Researcher: How can a small helical binder cover greasy side chains while satisfying the lysines and arginines among them? That is the problem at this site on sulfiredoxin from Pterygota.

The target sequence is MNNISKRLSLITRFIFINKSTVISRMNCDMTSIHSSQDAEIHDVPMNILLRPFPPDVNDEKVASLMETLSNPKTESLVPPIDVLWITGREGGDYYYSFGGCHRYTAHRRLGRHTIKAKLIKSTITDLRTYLGNSTPDLK

The starting minibinder is NSEEEVMKRIDDAEELFDKNKEEDLDKFLEMMLELLIEVLENRYVDAFDRFVKILIRFEKYVDENDIESEKAEEFVDLVEKYLDIQLDMNF

The predicted pose of the binder on its target:
Amino acid sequence: MNNISKRLSLITRFIFINKSTVISRMNCDMTSIHSSQDAEIHDVPMNILLRPFPPDVNDEKVASLMETLSNPKTESLVPPIDVLWITGREGGDYYYSFGGCHRYTAHRRLGRHTIKAKLIKSTITDLRTYLGNSTPDLK
Amino acid sequence: NSEEEVMKRIDDAEELFDKNKEEDLDKFLEMMLELLIEVLENRYVDAFDRFVKILIRFEKYVDENDIESEKAEEFVDLVEKYLDIQLDMNF
Repeated sequence: MNNISKRLSLITRFIFINKSTVISRMNCDMTSIHSSQDAEIHDVPMNILLRPFPPDVNDEKVASLMETLSNPKTESLVPPIDVLWITGREGGDYYYSFGGCHRYTAHRRLGRHTIKAKLIKSTITDLRTYLGNSTPDLK
Repeated sequence: NSEEEVMKRIDDAEELFDKNKEEDLDKFLEMMLELLIEVLENRYVDAFDRFVKILIRFEKYVDENDIESEKAEEFVDLVEKYLDIQLDMNF
């Protein structure tokens, strides 16, 4: 079988075998302004993001994302990262990011100053689910 | 709603493919990539189903004619990449 044909067959067979999952993912709106928490997509400065865990990334996926981000025709395909927005007990604002390791790393390696993010209004209790006893006192 | 416009553009791409002229293959592939990006960005489910059906026909065409062009290989590279980014397909 032709190599290009083999690769196309793997794509179409995956979609057929996993049809309900694929349809569910197609119905997932990653940019809706009314999806949960009244969140909007923001261009967030990378230097305000708090990422307490070391990234665990595949360099080939990062390089592929860097190519996608650098092409104006395809950059819109990269979803915003989720960011927990927490107001501290004295009114400070804190922006925690736990997911999106490949997207974050791709932006860092490109030297980007901002990253598209969905800000999710969150609480210290939400943060504790990630950090446990290491959760700082946010002022 | 522009899903109807996308469906018409899918019809145009399929018509070009149906003419079965090797000289039109690069244009067909370019149209398909542009359509895939728009379909994924806007989550047009019915258009995606149409795209996949045309992709199956293209798979058969590639195998029957032993297509090995750089453009066809680039097309598959990009289809795999975009589906993985948008639908987490891990090719």

Modeller: All the structures are computer models, and each binding effect is predicted by scoring them, without measurement. Each variant is compared with the incumbent, the best design so far.

Researcher: What about E41D with Y44N? Binder E41 hydrogen-bonds to target S76, and Y44 grazes target M26.

Modeller: The pair is inferior by the score and cannot be placed reliably. Shorter aspartate may miss S76, but the mutations cannot be separated.

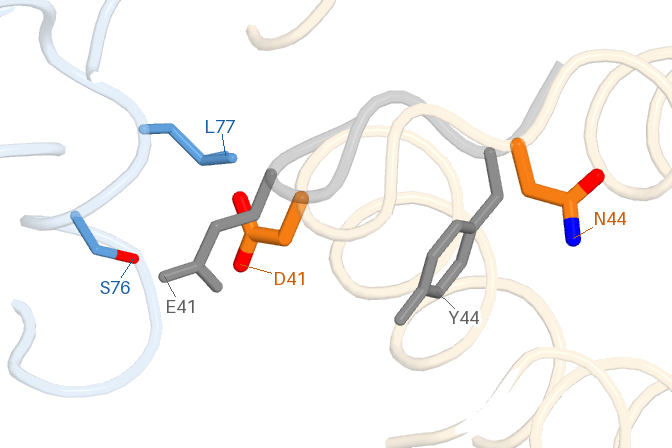
E41D and Y44N overlaid on the earlier pose near target S76 and L77, with old side chains gray, new ones orange and target residues blue. These views use one predicted model apiece and draw its polar contacts as dashes; the text counts only contacts that most of the models share.

Researcher: And E73I, where the glutamate skims target I4 and R7?

Modeller: The predicted effect is neutral. Isoleucine rests against I4, apparently to little benefit.

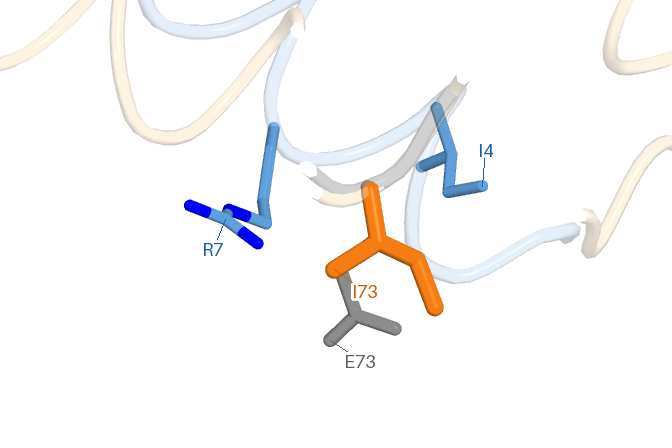
E73I beside target I4 and R7.

Researcher: Take E41F, D77S, V79I and K81L. Besides E41's bond, D77 pairs with target R7, V79 brushes target I11, and K81 makes polar contacts with target S64, E67 and T68.

Modeller: The predicted effect is negative, with no dependable pose. Removing several charged groups that had partners probably costs too much.

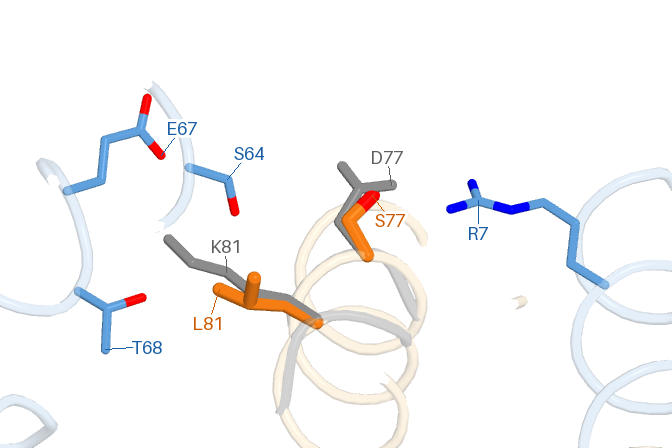
K81L and D77S overlaid on the earlier pose, with target R7, S64, E67 and T68.

Researcher: What does M89D do? That loop methionine lies against target F14 and I15.

Modeller: It scores about level, so the incumbent stays. The binder shifts, and aspartate hydrogen-bonds to target H102 and forms a salt bridge with R103. Contacts with target S76 and L8 are lost elsewhere, perhaps cancelling the gain.

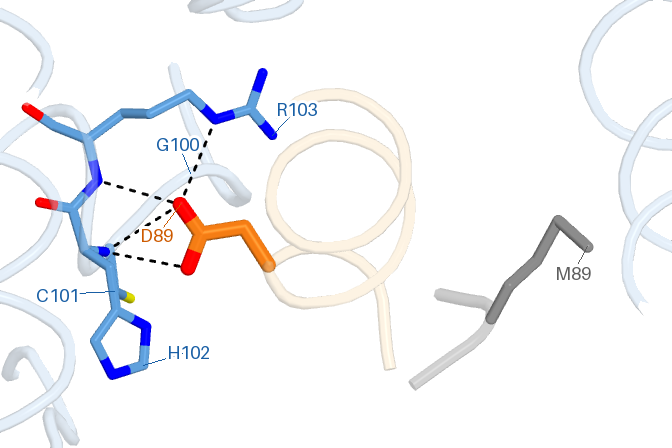
M89D near target G100, C101, H102 and R103, with the old binder overlaid on the new pose.

Researcher: Suppose E41D comes with F48R. In helix 3, F48 sits against target I15, V22 and M26.

Modeller: That is inferior by the score, and its placement is uncertain. Arginine would bring charge into a greasy patch, though E41D may share responsibility.

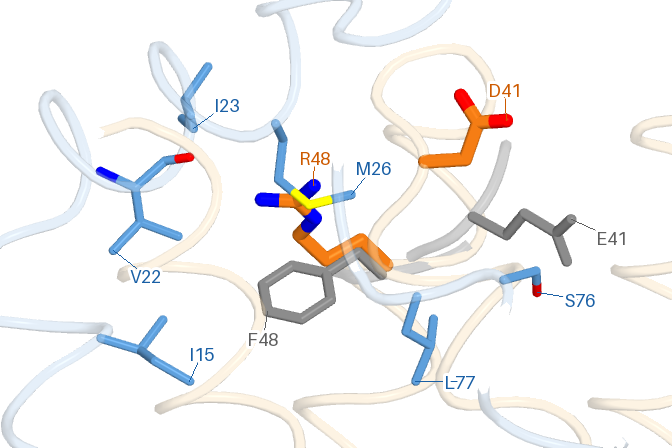
F48R and E41D overlaid on the earlier pose, with target I15, V22, I23, M26, S76 and L77.

Researcher: How about R43E, F48Q, E73I and K81L? R43 bonds to target R25's backbone and touches M26; the other three have the contacts already described.

Modeller: Their predicted effect is negative. In a shifted pose, E43 meets target I23 and N27, Q48 keeps only I15, I73 touches I4, and L81 has no consistent partner. Losing the aromatic ring and the lysine's bonds plausibly hurts.

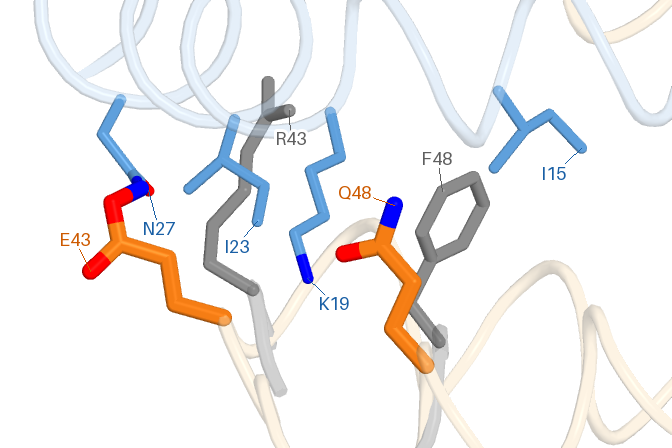
R43E and F48Q near target I15, K19, I23 and N27, with the old binder overlaid on the new pose.

Researcher: Consider D49E, D66E, F75Q and E80K. D49 pairs with target K19, D66 bonds to target N2, F75 grazes target L8, and E80 contacts target R7 and I11.

Modeller: This variant is inferior by the score and yields no trustworthy pose. One suspect is E80K, which puts a positive charge beside R7.

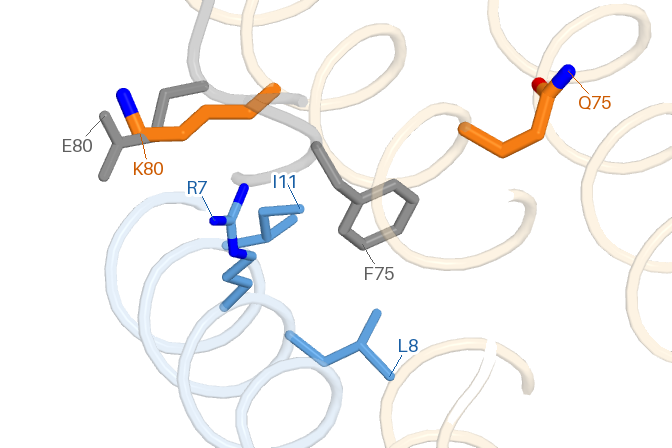
E80K and F75Q with target R7, L8 and I11.

Researcher: What of V76A alone? This helix 4 valine nestles against target R7 and L8.

Modeller: The predicted effect is negative, and the binding mode becomes uncertain. Valine's branches probably fill space against the target helix that alanine leaves empty.

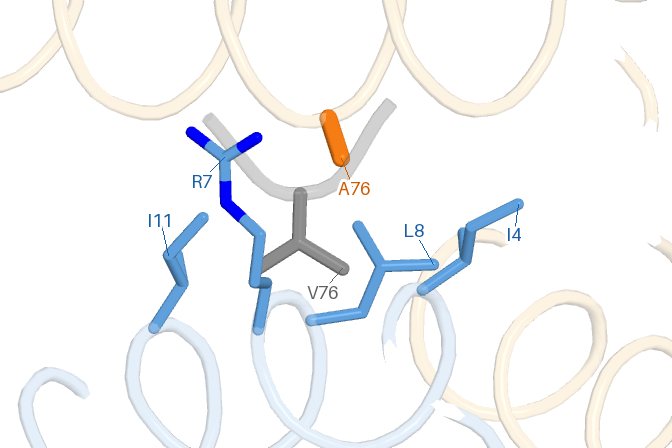
V76A with target I4, R7, L8 and I11.

Researcher: Now I37P, F58P, Q86V and F91V. I37 and Q86 contact target L77, F58 meets target L8, and F91 meets target I11.

Modeller: The result is far inferior by the score, without a credible pose. Proline lacks the backbone NH that helices use, so it may disrupt helices 2 and 3.

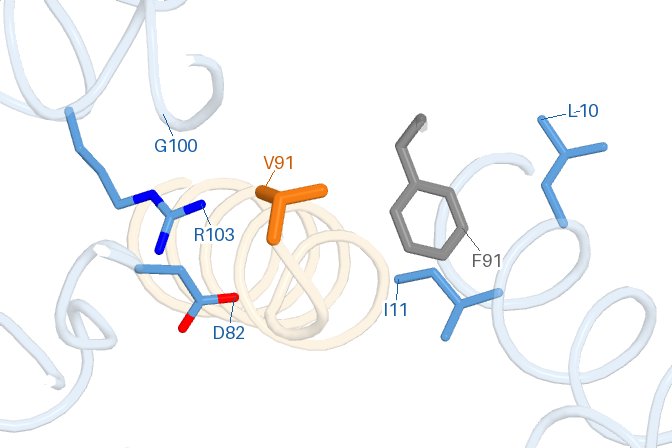
F91V overlaid on the earlier pose, with target L10, I11, D82, G100 and R103.

Researcher: And R43E, I85L, N90D and F91N? R43 contacts target R25 and M26, I85 target L65 and T68, N90 target K61, and F91 target I11.

Modeller: This set is superior by the score and becomes the incumbent. The binder shifts: E43 forms a salt bridge with target K118, L85 meets target L77, and the backbones of D90 and N91 bond to target H102 and R103. Binder E41 leaves S76 for new partners. The acidic additions may suit these basic surroundings, but no single mutation earns the credit, and R43E also appeared in an inferior variant.

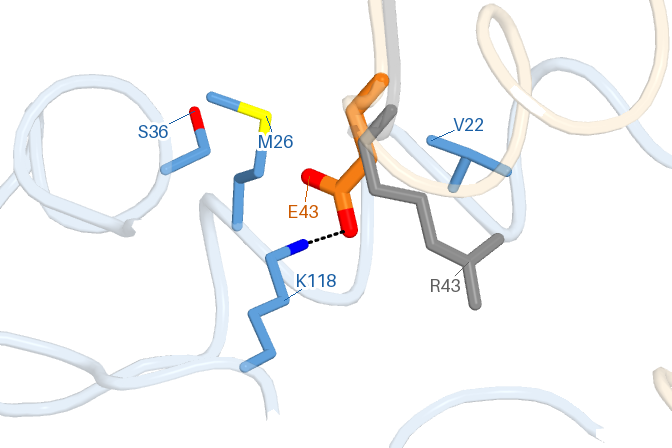
R43E near target V22, M26, S36 and K118, with the old binder overlaid on the new pose.

Researcher: What about L36I, in helix 2, where leucine has no regular target contact?

Modeller: Its predicted effect is negative. Isoleucine just reaches target I15, and the contacts don't explain the decline.

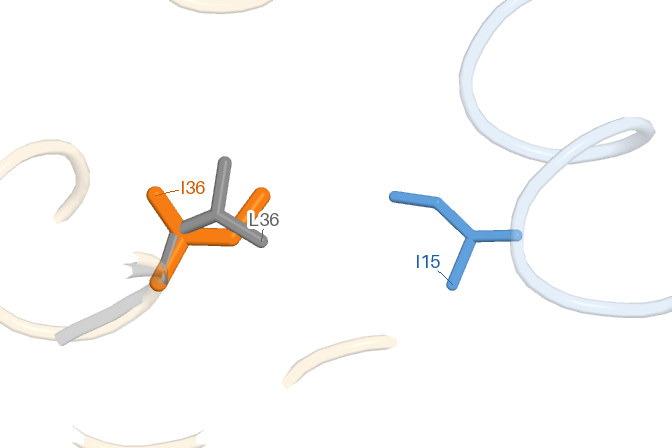
L36I near target I15.

Researcher: And E41N? Binder E41 now touches target I41 and P80, pairs with K116, and bonds through its backbone to K118.

Modeller: It is far superior by the score and is carried forward. Asparagine keeps P80 and the backbone bond but loses the salt bridge. Elsewhere, binder L40 gains target I23, and L87 gains target V22. A compact, neutral, polar residue may let the binder settle better, though the contacts only partly explain so large a gain.

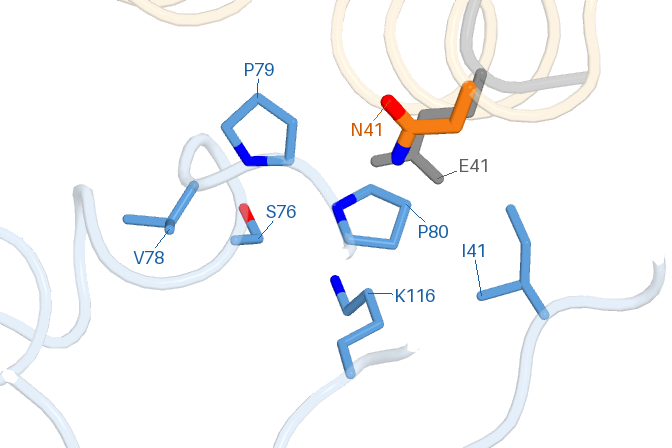
E41N with target I41, S76, V78, P79, P80 and K116.

Researcher: Does V52A matter? In this pose the helix 3 valine only brushes target I15.

Modeller: The score hardly moves, and valine stays. Alanine brushes I15 too, so there was probably little to lose.

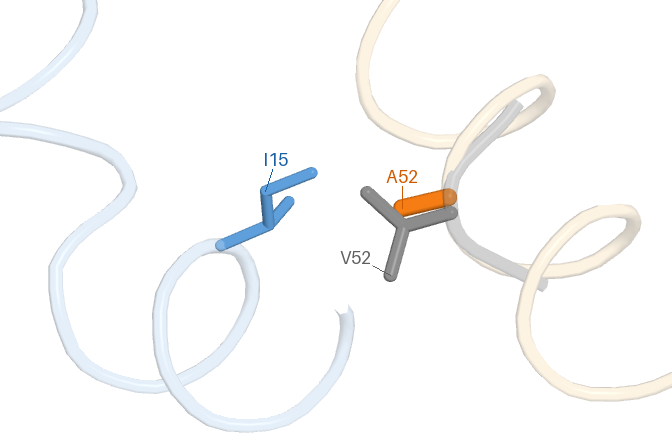
V52A beside target I15.

Researcher: How does N42H fare, given that N42 lightly touches target I41?

Modeller: It ties, roughly, and is not kept. Histidine makes fuller contact with I41, while binder E59 loses its bond to target T12, a possible offset.

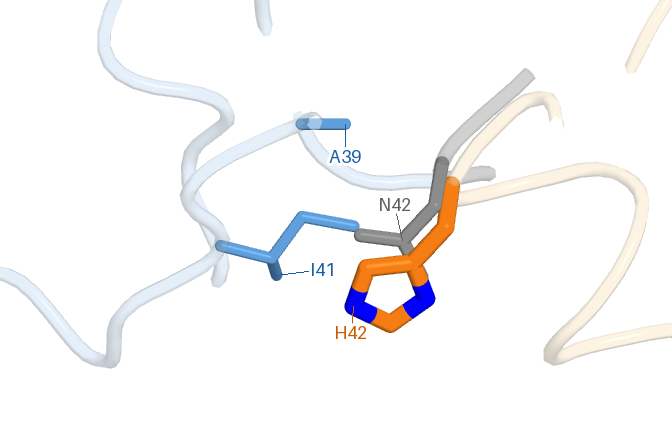
N42H with target A39 and I41.

Researcher: Take L40F, E43W, V62S and L87N. L40 lies against target V22 and I23, E43 pairs with target K118, V62 meets target I4 and S5, and L87 meets target F14, T21 and V22.

Modeller: The predicted effect is strongly negative. F40 and W43 both contact V22, the K118 salt bridge disappears, S62 keeps only S5, and N87 scarcely reaches F14. Lost charge pairing and thinner hydrophobic cover probably both contribute.

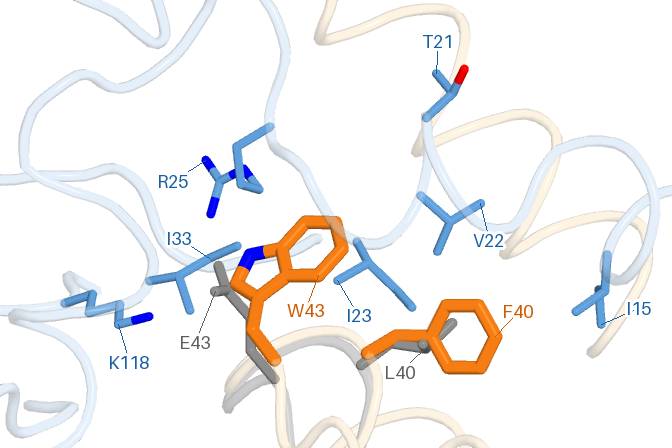
E43W and L40F with target I15, T21, V22, I23, R25, I33 and K118.

Researcher: What about I67V with Q86Y? I67's backbone bonds to target N2, while Q86 has a backbone bond to target R25 and touches P79.

Modeller: The pair is superior by the score, making it the incumbent. V67 keeps the N2 bond. Y86 lies against target V22 and R25 and hydrogen-bonds to the backbone of V22 and I23. Tyrosine's ring and hydroxyl seem the likelier cause, although neither mutation appears alone.

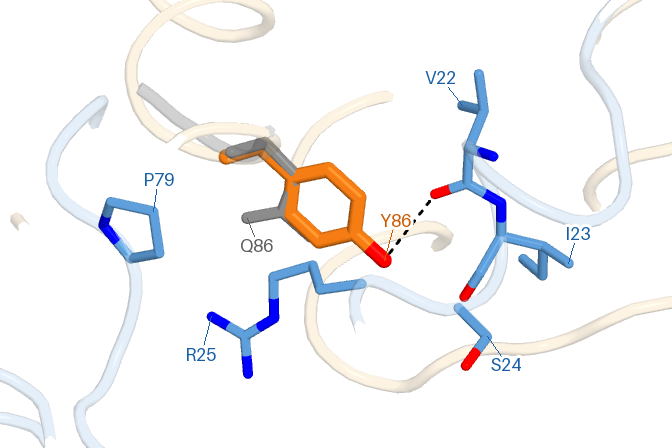
Q86Y with target V22, I23, S24, R25 and P79.

Researcher: And E68A with L85F? E68 touches target N2, and L85 sits against target L77, V78 and P79.

Modeller: Here the predicted effect is negative and large. A68 merely skims target I4. F85 reaches target L65 and T68 while keeping L77 and P79, but binder K81 and N91 lose contacts with target T74 and R103. The ring may be too bulky, or trimming E68 may matter.

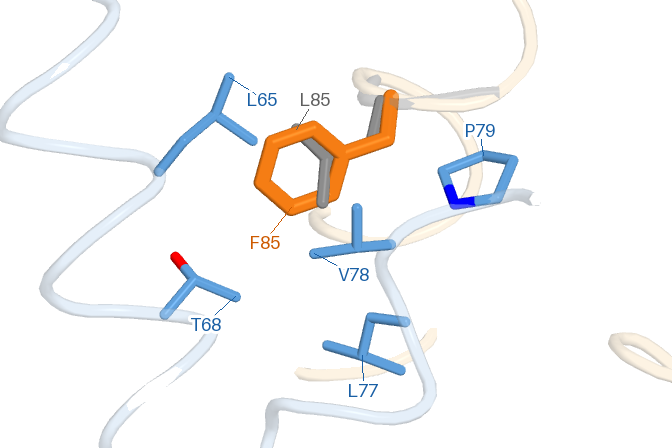
L85F with target L65, T68, L77, V78 and P79.

Researcher: Consider L33M, N41L, L78M and Y86H. L33 grazes target L77, L78 rests on it, N41 contacts target P80 and K118, and Y86 contacts target V22, I23 and R25.

Modeller: That combination is far inferior by the score, with no reliable placement. Leucine removes the polar side chain at 41, and histidine may fall short of tyrosine's bonding partners, but neither effect is isolated.

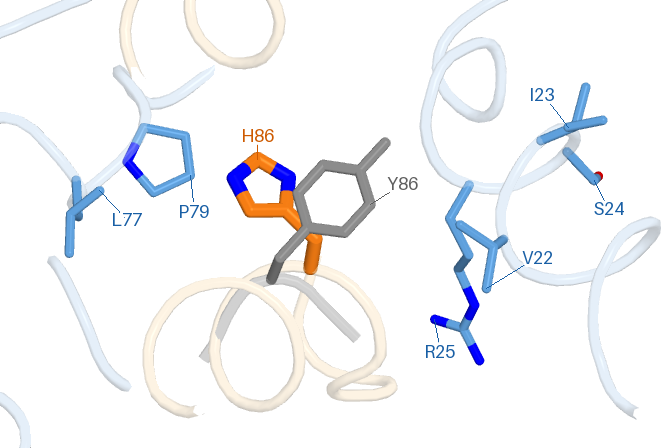
Y86H with target V22, I23, S24, R25, L77 and P79.

Researcher: What does E80Q do? E80 forms a salt bridge with target R7 and touches I11.

Modeller: The predicted effect is negligible, so glutamate stays. Glutamine keeps I11 without the salt bridge, which may be dispensable because binder D77 also pairs with R7.

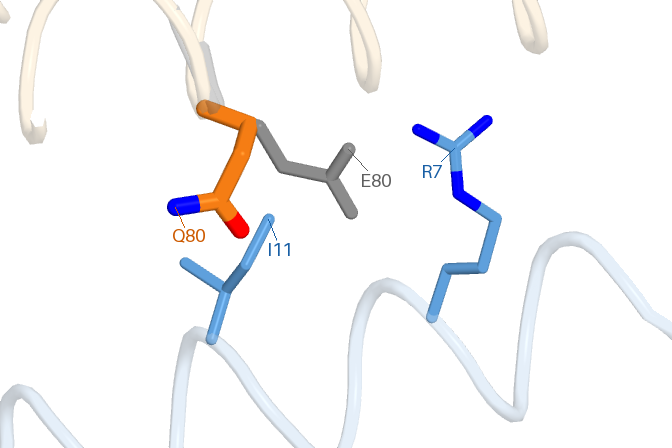
E80Q with target R7 and I11.

Researcher: Which design is best overall?

Modeller: The one carrying E41N, R43E, I67V, I85L, Q86Y, N90D and F91N. It is far superior to the start by the score, with a confidently predicted interface.

Its sequence is NSEEEVMKRIDDAEELFDKNKEEDLDKFLEMMLELLIEVLNNEYVDAFDRFVKILIRFEKYVDENDVESEKAEEFVDLVEKYLDLYLDMDN

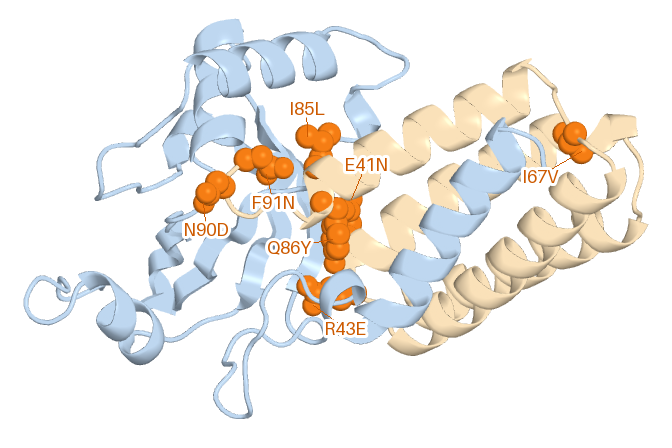
The final complex, with the target pale blue, the binder pale orange and side chains that differ from the start as orange spheres.

Researcher: So what does this target want from a binder?

Modeller: The predictions favor hydrophobic cover for target I4, L8, I11, I15, V22 and I23, supplied by binder L40, F48, F58, V62, V76 and V79. Of these, V76 has the most direct support. Binder L85 covers target L77 to P79, and Y86 offers both a ring and a hydroxyl near target V22.

Around that core, they favor neutral asparagine at binder 41, acids at 43, 49 and 77 facing target K118, K19 and R7, lysine at 81 near target T68, and a polar tail whose backbone bonds to target H102 and R103. Extra contacts alone do not assure a predicted gain, and the charge at 80 looks optional.

They argue against alanine at 76 and isoleucine at 36. Less directly, since the evidence comes from combined mutations, they discourage helical prolines, polar replacements for F48, positive charge beside target R7, and bulky aromatics at binder 40, 43 and 85.